Designing a minibinder against RlmB

The binder covers a patch of the RNA methyltransferase RlmB, from the Terrabacteria group, where a tryptophan and aliphatic side chains on strands lie among acidic loop residues and helical lysines.

Target sequence: MSEYIFGKNTVTAYLKSGQKPKNVYLFNKGSYPEIVAIAKEKNINIQFVDKFRLDKMVKGVHQGAVIEIQDYRYADIETIVKNAKHKLIVVCDQLEDPHNLGAILRSSDAAGVDGVVIGKHRSVSLTATVAKVSTGAINTVPVAQVTNLVQTVQYLKQQGYWVVAAENAVDAVSYDQFNVDMPIALVVGSEGKGISRLMKKECDILTTIPMFGTVNSLNVSVATGILLFEIVRRRNLLK

Starting binder: DREEFRRIAEAYLAATDEAARIALLERMVERPYGRRQFLRLGDGVSRGQIEVLFERSTAPQARAFLRRLLAR

Predicted complex (target, then binder):
């Protein structure tokens, strides 16, 4: 399914960023000298099309300029582990909301996370919405898309990672109490479903953020941010 | 279940016979809930005990868990 961004200023900013679009569409009777100049400089082909085609691609004020977003690339989990600098990986179990994935990518970039793992099925994929919410982190944080999250976590354990899951359970430790001086794969689940039963069996440590009000859970992206920066804070104290 | 392994961890802390202590730890590492209770024991389990458990364990999940502890 194709994703589009549109508007003269938005298209111009995209091209200046160095990102390579799948296609660039301009109204054949409009004037776009800056867009044309950038595209020529970067060897990007432009398709000149009529207003009818542009109106079919996007709903909104496109001003005669539309970009079709390139399909997003995934990394291999083996490459993420090989290149890991901080030995910190996030695993998203059953995450379906692109806004949550985008925010998790943003927090992951800020925290120095070496990669984010998502499932291929019953899971959000990398999309233009995810890219927009991530504020560029989709281009800096490697993302692995895997068919079997449980097997991937088992692989990470073989590579020396300790699996820490955000889960409200009787045997959960407070988020400030588990050992952070080892490679960590942080597993987060959906707000409605939590972490799957099979994934929970793979978790070494269950952790929780204590709640003091009437709300019994946080948004998954907020919880991820808190947990990531607690790990970073605690690791910095060890230095 | 969770309560069983909580009770096993409590029995471990109370036991004074080393063979009995090792047997209780062996029961803990065989199941996910037991392994999580094992981690909560922290410094209450020595590296020497972990080495004995690793040499005696045959279950793949238990061995993988103990290997990671020994690698720390």
């Amino acid at each position: 399914m194709s994703e589009y961004i549109f508007g003269k200023n938005t298209v111009t900013a995209y091209l200046k960023s160095g990102q390579k679009p799948k296609n660039v569409y301009l109204f054949n009777k409009g004037s776009y000298p800056e867009i044309v100049a950038i595209a020529k400089e970067k060897n990007i082909n432009i398709q000149f099309v009529d207003k009818f085609r542009l109106d079919k691609m996007v709903k909104g004020v496109h001003q005669g300029a539309v970009i079709e977003i390139q399909d997003y690339r995934y990394a291999d989990i083996e490459t993420i582990v090989k290149n890991a600098k901080h030995k910190l990986i996030v695993v998203c179990d059953q995450l379906e909301d692109p806004h949550n994935l985008g925010a998790i990518l943003r927090s992951s970039d800020a925290a120095g996370v070496d990669g984010v793992v998502i499932g291929k099925h019953r899971s959000v994929s990398l999309t233009a919405t995810v890219a927009k919410v991530s504020t560029g982190a989709i281009n800096t944080v490697p993302v692995a898309q895997v068919t079997n999250l449980v097997q991937t976590v088992q692989y990470l354990k073989q590579q020396g990672y300790w699996v820490v899951a955000a889960e409200n359970a009787v045997d959960a430790v407070s988020y400030d109490q588990f050992n952070v001086d080892m490679p960590i794969a942080l597993v987060v689940g959906s707000e409605g479903k939590g972490i799957s039963r099979l994934m929970k069996k793979e978790c070494d440590i269950l952790t929780t953020i204590p709640m003091f009000g009437t709300v019994n859970s946080l948004n998954v992206s907020v919880a991820t941010g808190i947990l990531l920066f607690e790990i970073v804070r605690r690791r910095n104290l060890l230095k | 279940d969770r309560e069983e392994f909580r009770r096993i961890a409590e029995a471990y802390l109370a036991a004074t016979d080393e063979a009995a202590r090792i047997a209780l730890l062996e029961r803990m590492v065989e199941r996910p809930y037991g392994r999580r209770q094992f981690l909560r024991l922290g410094d209450g389990v020595s590296r020497g005990q972990i080495e004995v458990l690793f040499e005696r364990s045959t279950a793949p999940q238990a061995r993988a868990f103990l290997r990671r502890l020994l690698a720390r």

All structures and binding effects here are model predictions, not experimental findings. Residues numbered up to 72 belong to the binder, and higher numbers to the target. Each variant is made from, and compared with, the best design so far, called the parent.

Binder Y33 grazes target D171, and L69 in helix 5 rests on W162. Is the Y33E, L69A variant worse at binding than the parent?

Prediction: No, it is about equivalent, and the parent stays. E33 has no lasting contact, A69 only brushes W162, and R2 now meets D171. Neither original side chain seems essential.

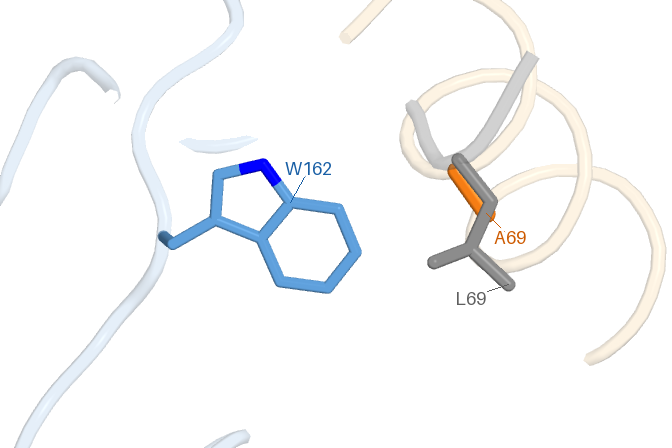
L69A beside target W162, with the old side chain gray, the new one orange and target residues blue. These views use one predicted model apiece and draw its polar contacts as dashes; the description keeps to bonds found in a majority of the models.

R40 in helix 3 hydrogen-bonds to the D171 backbone, and terminal R72 lies on W162. In helix 5, Q61 has no steady partner, while R68 packs against K157, G160 and W162, hydrogen-bonds to the Y161 backbone and salt-bridges D204. Do R40K, Q61H, R68V and R72D improve binding?

Prediction: No, binding is far worse, with no reliable pose. Losing the arginine contacts is a likely cause, though no single substitution can be blamed.

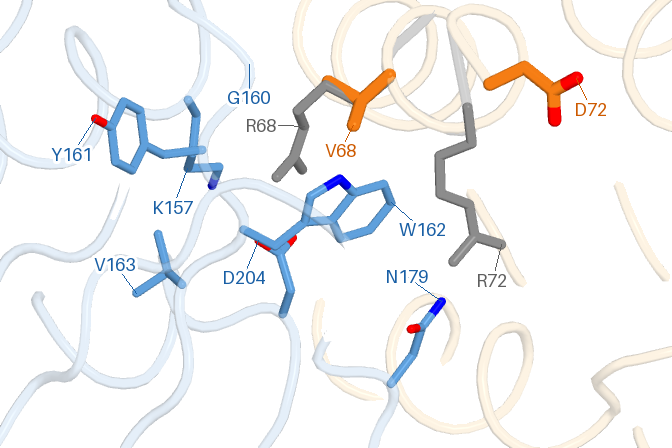
R68V and R72D on the parent's pose, near target W162 and D204.

L39 in helix 3 packs against W162 and D204, while loop residue D43 lacks a stable contact. True or false: the L39P, D43L variant binds less tightly.

Prediction: True, much less tightly. No convincing complex forms, perhaps because proline both removes packing and distorts the helix.

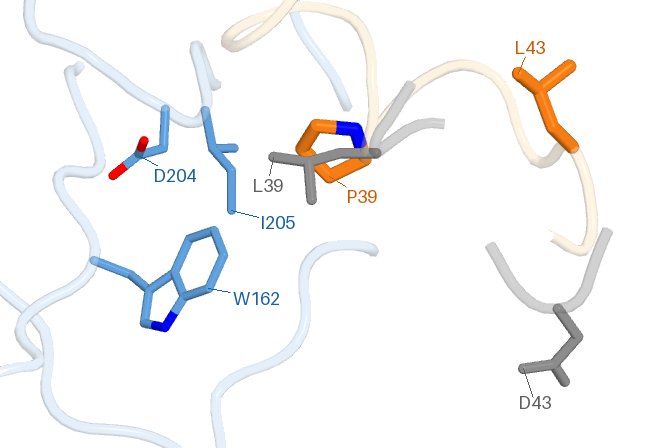
L39P and D43L on the parent's pose, near target W162, D204 and I205.

Neither R35 in helix 3 nor Q61 steadily touches the target. Could R35E and Q61R weaken the interaction?

Prediction: Yes, they likely weaken it greatly. The binder's placement becomes uncertain, which the parent's contacts do not explain.

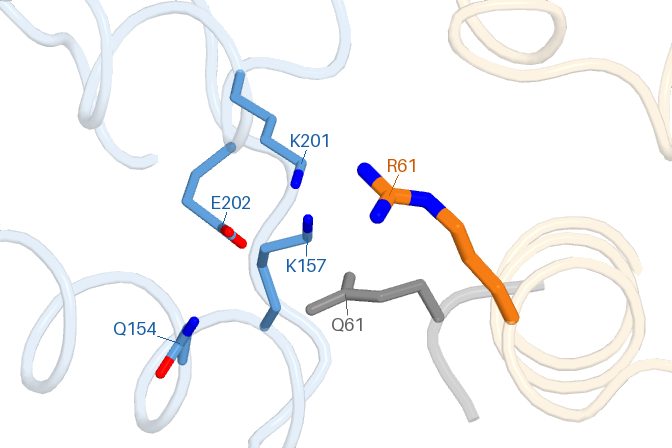
Q61R near target K157, K201 and E202.

P32 in helix 3 leans on K201, and A64 in helix 5 has no regular partner. Would P32S with A64N be a step backward?

Prediction: No, a large step forward, and this becomes the parent. S32 only grazes K201, N64 brushes K157 and Q158, and L39 gains packing against I205. Small polar side chains may suit these lysine-bearing edges, but their separate effects are unknown.

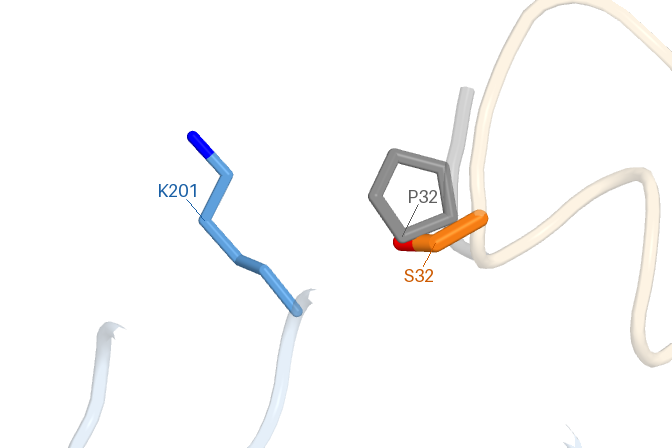
P32S beside target K201.

R40 holds the D171 backbone, while F65, R68 and L69 in helix 5 gather around W162. Does binding rise after R40E, F65M, R68V and L69A?

Prediction: No, it falls sharply, leaving no dependable pose. Plausibly the tryptophan loses too much cover, and E40 repels D171.

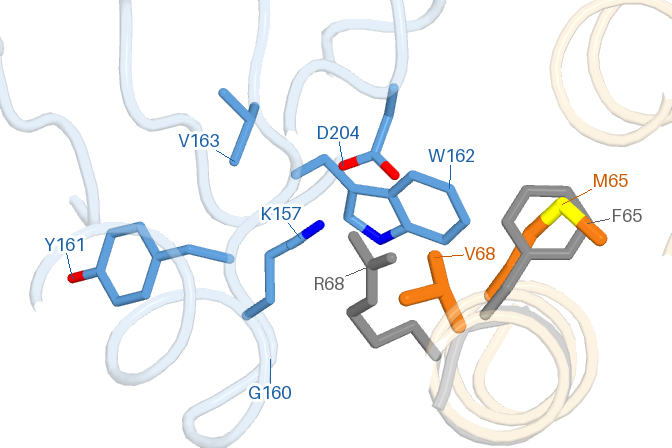
R68V and F65M on the parent's pose, near target W162 and D204.

L39 sits against W162, D204 and I205, and R67 in helix 5 skims Q158. Is the L39H, R67T variant worse at binding?

Prediction: Yes, far worse, with no clear docking. A polar histidine ring may fit poorly against tryptophan and isoleucine, although R67T could contribute.

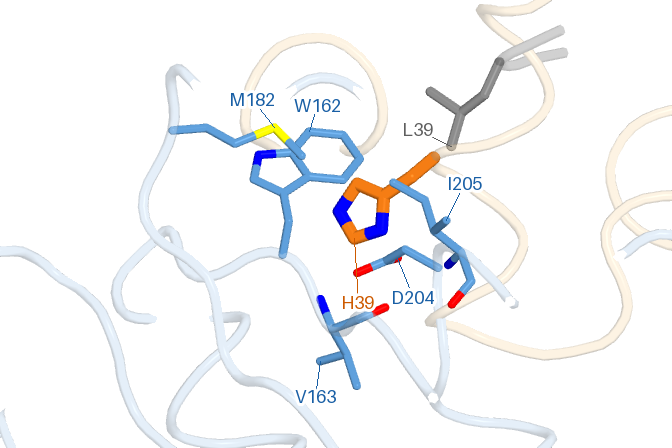
L39H on the parent's pose, near target W162, D204 and I205.

R2 in helix 1 rests on V170, and Q61 now just reaches E202. Do R2E and Q61K improve binding?

Prediction: No, binding stays about the same, and neither is kept. K61 forms a salt bridge with E202, while E2 only grazes V170. The gain and loss may cancel, or both may be minor.

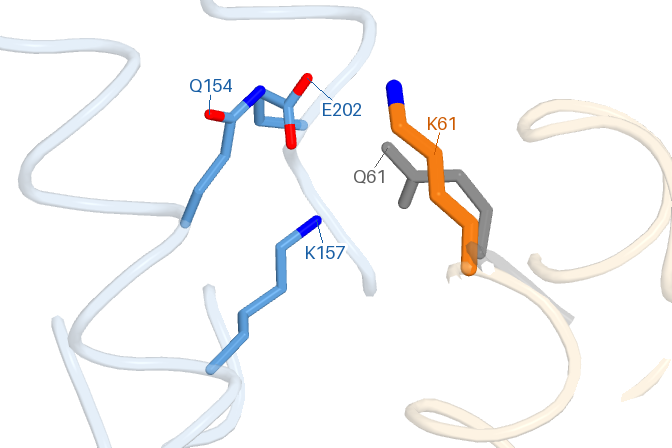
Q61K near target Q154, K157 and E202.

R40 bonds to the D171 backbone, F65 and R68 flank W162, and R72 spans W162 and M182. True or false: the R40V, F65Y, R68G, R72F variant binds less tightly.

Prediction: True, far less tightly, and its position is unresolved. The new aromatic groups apparently cannot make up for the lost arginine interactions, and glycine may loosen helix 5.

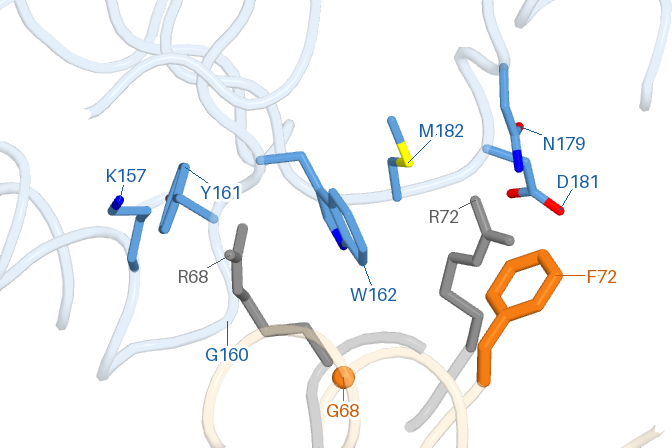
R72F and R68G on the parent's pose, near target W162 and M182.

R2 touches V170, while R68 links Y161, W162 and D204. Could R2A and R68L weaken the interaction?

Prediction: Yes, probably severely, and no trustworthy pose emerges. Since an earlier variant tolerates losing R2, the likelier cause is leucine at 68, which offers neither a salt bridge nor a side-chain hydrogen bond.

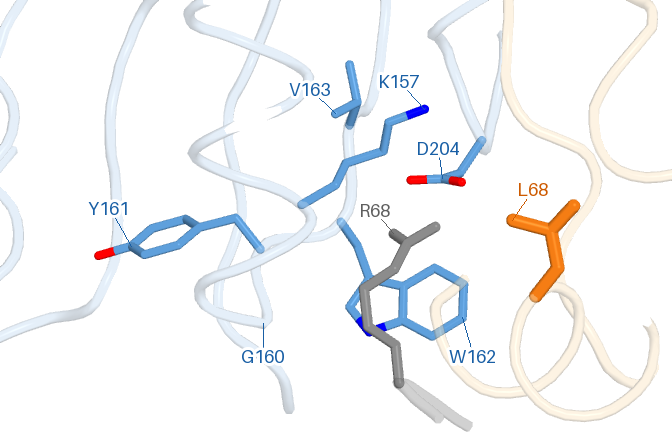
R68L on the parent's pose, near target Y161, W162 and D204.

R36 in helix 3 salt-bridges D171, hydrogen-bonds to the C203 backbone and packs against D204 and L206. R68 also engages D204. Would R36I with R68L be a step backward?

Prediction: Yes, binding worsens greatly, without a settled pose. Shorter, purely hydrophobic side chains presumably leave the acidic and backbone groups unpartnered.

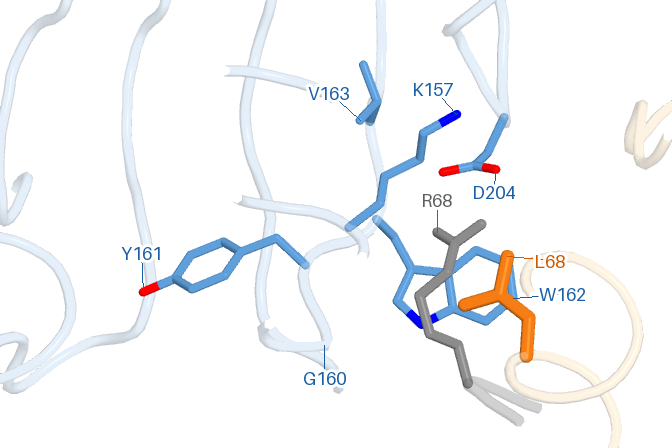
R68L on the parent's pose, near target K157, W162 and D204.

R40 reaches the D171 backbone, and R72 covers W162 and M182. Does binding rise after R40Y and R72N?

Prediction: No, it drops steeply. Docking is uncertain even with R36 and R68 intact, suggesting that at least one of the replaced arginines matters for its reach or charge.

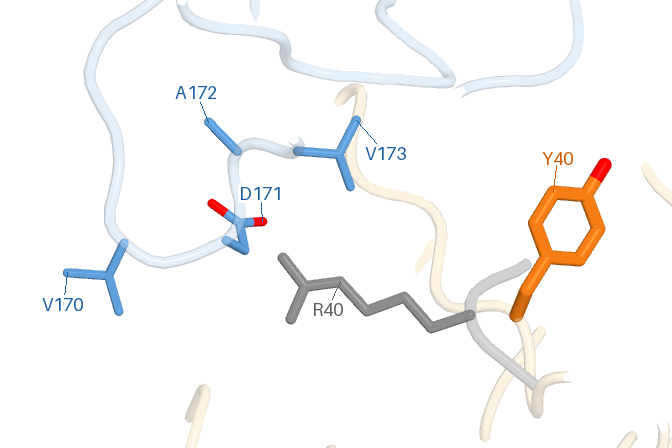
R40Y on the parent's pose, near target D171 and V173.

R36 and R68 converge on D204, N64 brushes K157 and Q158, and L69 meets W162. Is the R36N, N64R, R68M, L69F variant worse at binding?

Prediction: Yes, much worse, with no credible complex. The arginine salt bridges are probably missed, and R64 may repel K157.

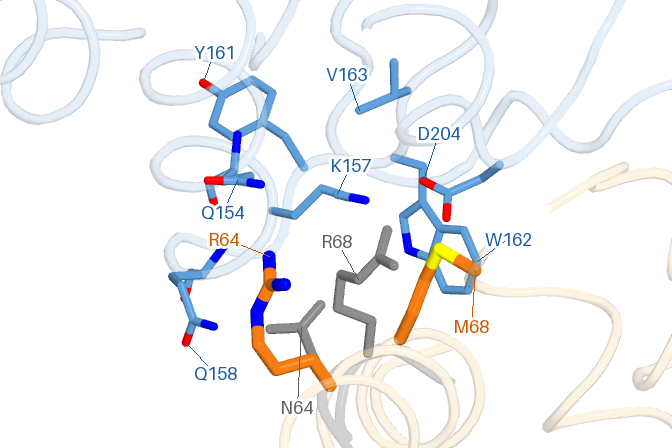
R68M and N64R on the parent's pose, near target K157, W162 and D204.

R2 contacts V170, loop residue R31 has no steady partner, Y33 grazes D171, and L39 lies against W162, D204 and I205. Do R2E, R31T, Y33E and L39V improve binding?

Prediction: Yes, binding goes up, and all four pass into the new parent. V39 keeps only the I205 contact, T31 and E33 make no lasting contact, and E2 sits near the like-charged D171. R36 gains packing against C203 but loses its D171 salt bridge. These contacts do not readily explain the improvement.

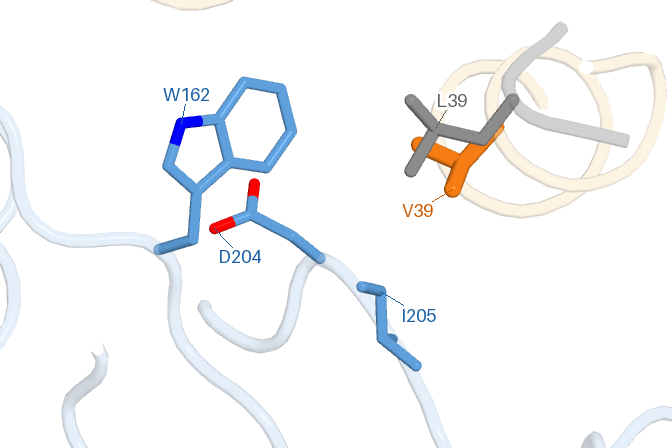
L39V near target W162, D204 and I205.

R40 now packs against D171 and V173 as well as making its backbone bond, while F65, L69 and R72 surround W162. True or false: the R40F, F65L, L69E, R72A variant binds less tightly.

Prediction: True, by a wide margin, with no well-defined pose. Thinner packing around W162 and the loss of the R40 hydrogen bond are plausible causes.

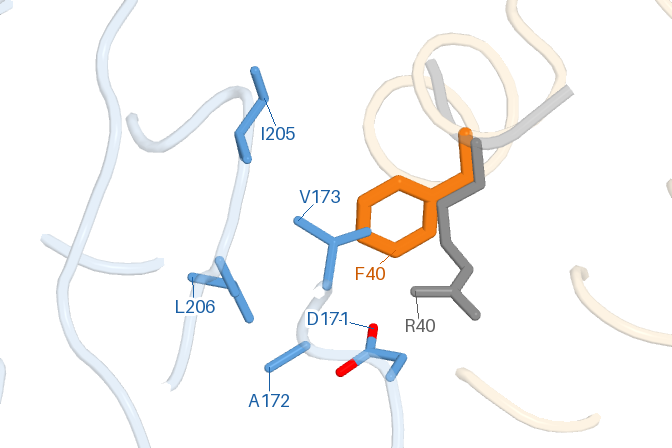
R40F on the parent's pose, near target D171 and V173.

E4 in helix 1 and F54 in helix 4 make no sustained target contact. Could E4R and F54L weaken the interaction?

Prediction: Unlikely; it should stay similar, and the parent is retained. The new residues also stay off the interface, which probably explains the tolerance.

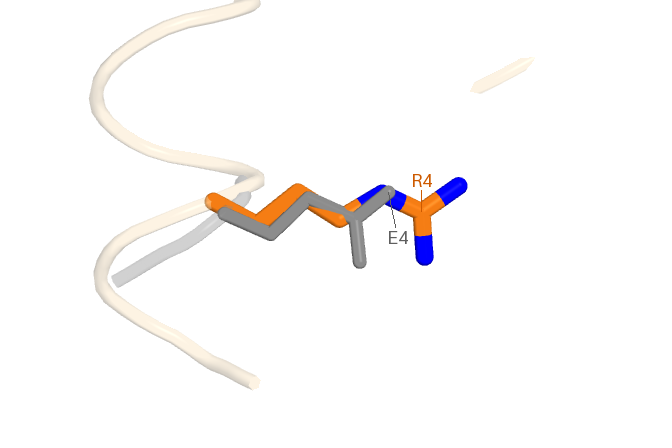
E4R, with no target residue close enough to draw.

E2 lies near D171. R36 hydrogen-bonds to the backbone at K200 and C203, N64 at K157, and R68 at Y161. Would E2Y, R36Y, N64W and R68F be a step backward?

Prediction: Yes, a large one, and the binder cannot be placed reliably. Bulky rings seem unable to reproduce these backbone bonds.

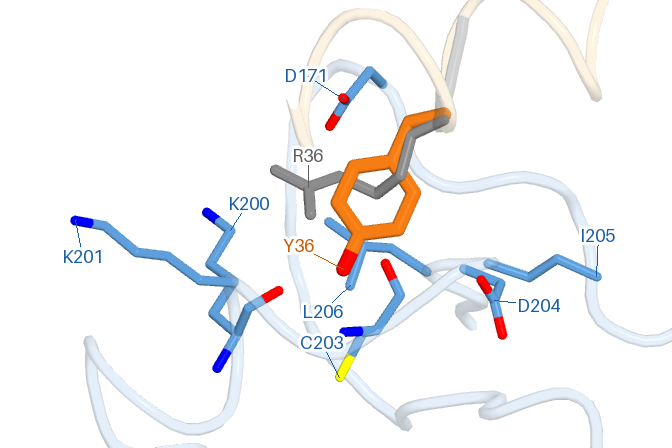
R36Y on the parent's pose, near target K200, C203 and D204.

Q61 has no stable contact in this parent, and L69 rests on W162. Does binding rise after Q61K and L69A?

Prediction: No, it stays roughly flat, so neither is carried forward. K61 salt-bridges E202, and A69 still meets W162. That bridge again seems to add little, and alanine appears sufficient at 69.

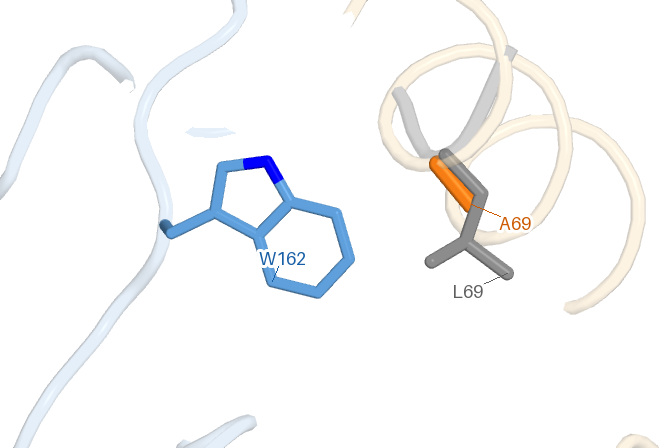
L69A beside target W162.

The best design carries R2E, R31T, P32S, Y33E, L39V and A64N. It is predicted to bind far better than the start, with a confidently modelled interface.

Final binder: DEEEFRRIAEAYLAATDEAARIALLERMVETSEGRRQFVRLGDGVSRGQIEVLFERSTAPQARNFLRRLLAR

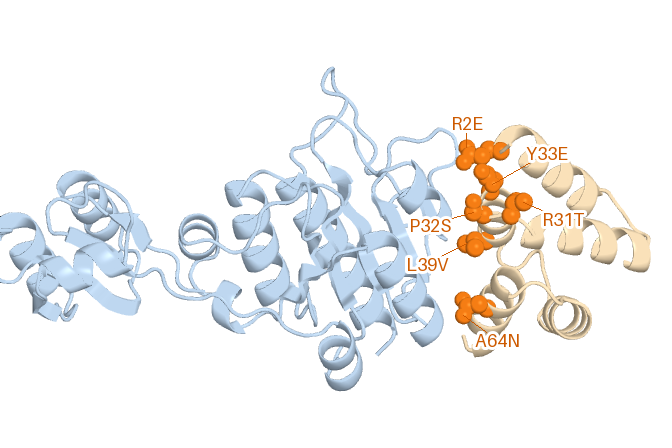
The final complex, with the target pale blue, the binder pale orange and side chains that differ from the start as orange spheres.

The predictions favor a binder that surrounds target W162 and hydrogen-bonds to the nearby backbone. Binder F65, R68 and R72 cover the tryptophan, with R68 also pairing with D204, while R36 and R40 reach the backbone around C203 and D171. Arginine is favored at 36, 40, 68 and 72, most clearly at 68, although none is tested alone.

They also favor an aliphatic side chain at 39 against I205, and the small polar pair S32 and N64 beside the target's lysines. Positions 2, 4, 33, 54 and 69 allow some variation, and a salt bridge from 61 brings no evident predicted gain. The predictions disfavor combinations that replace the interface arginines, put proline or histidine at 39, or pair R35E with Q61R.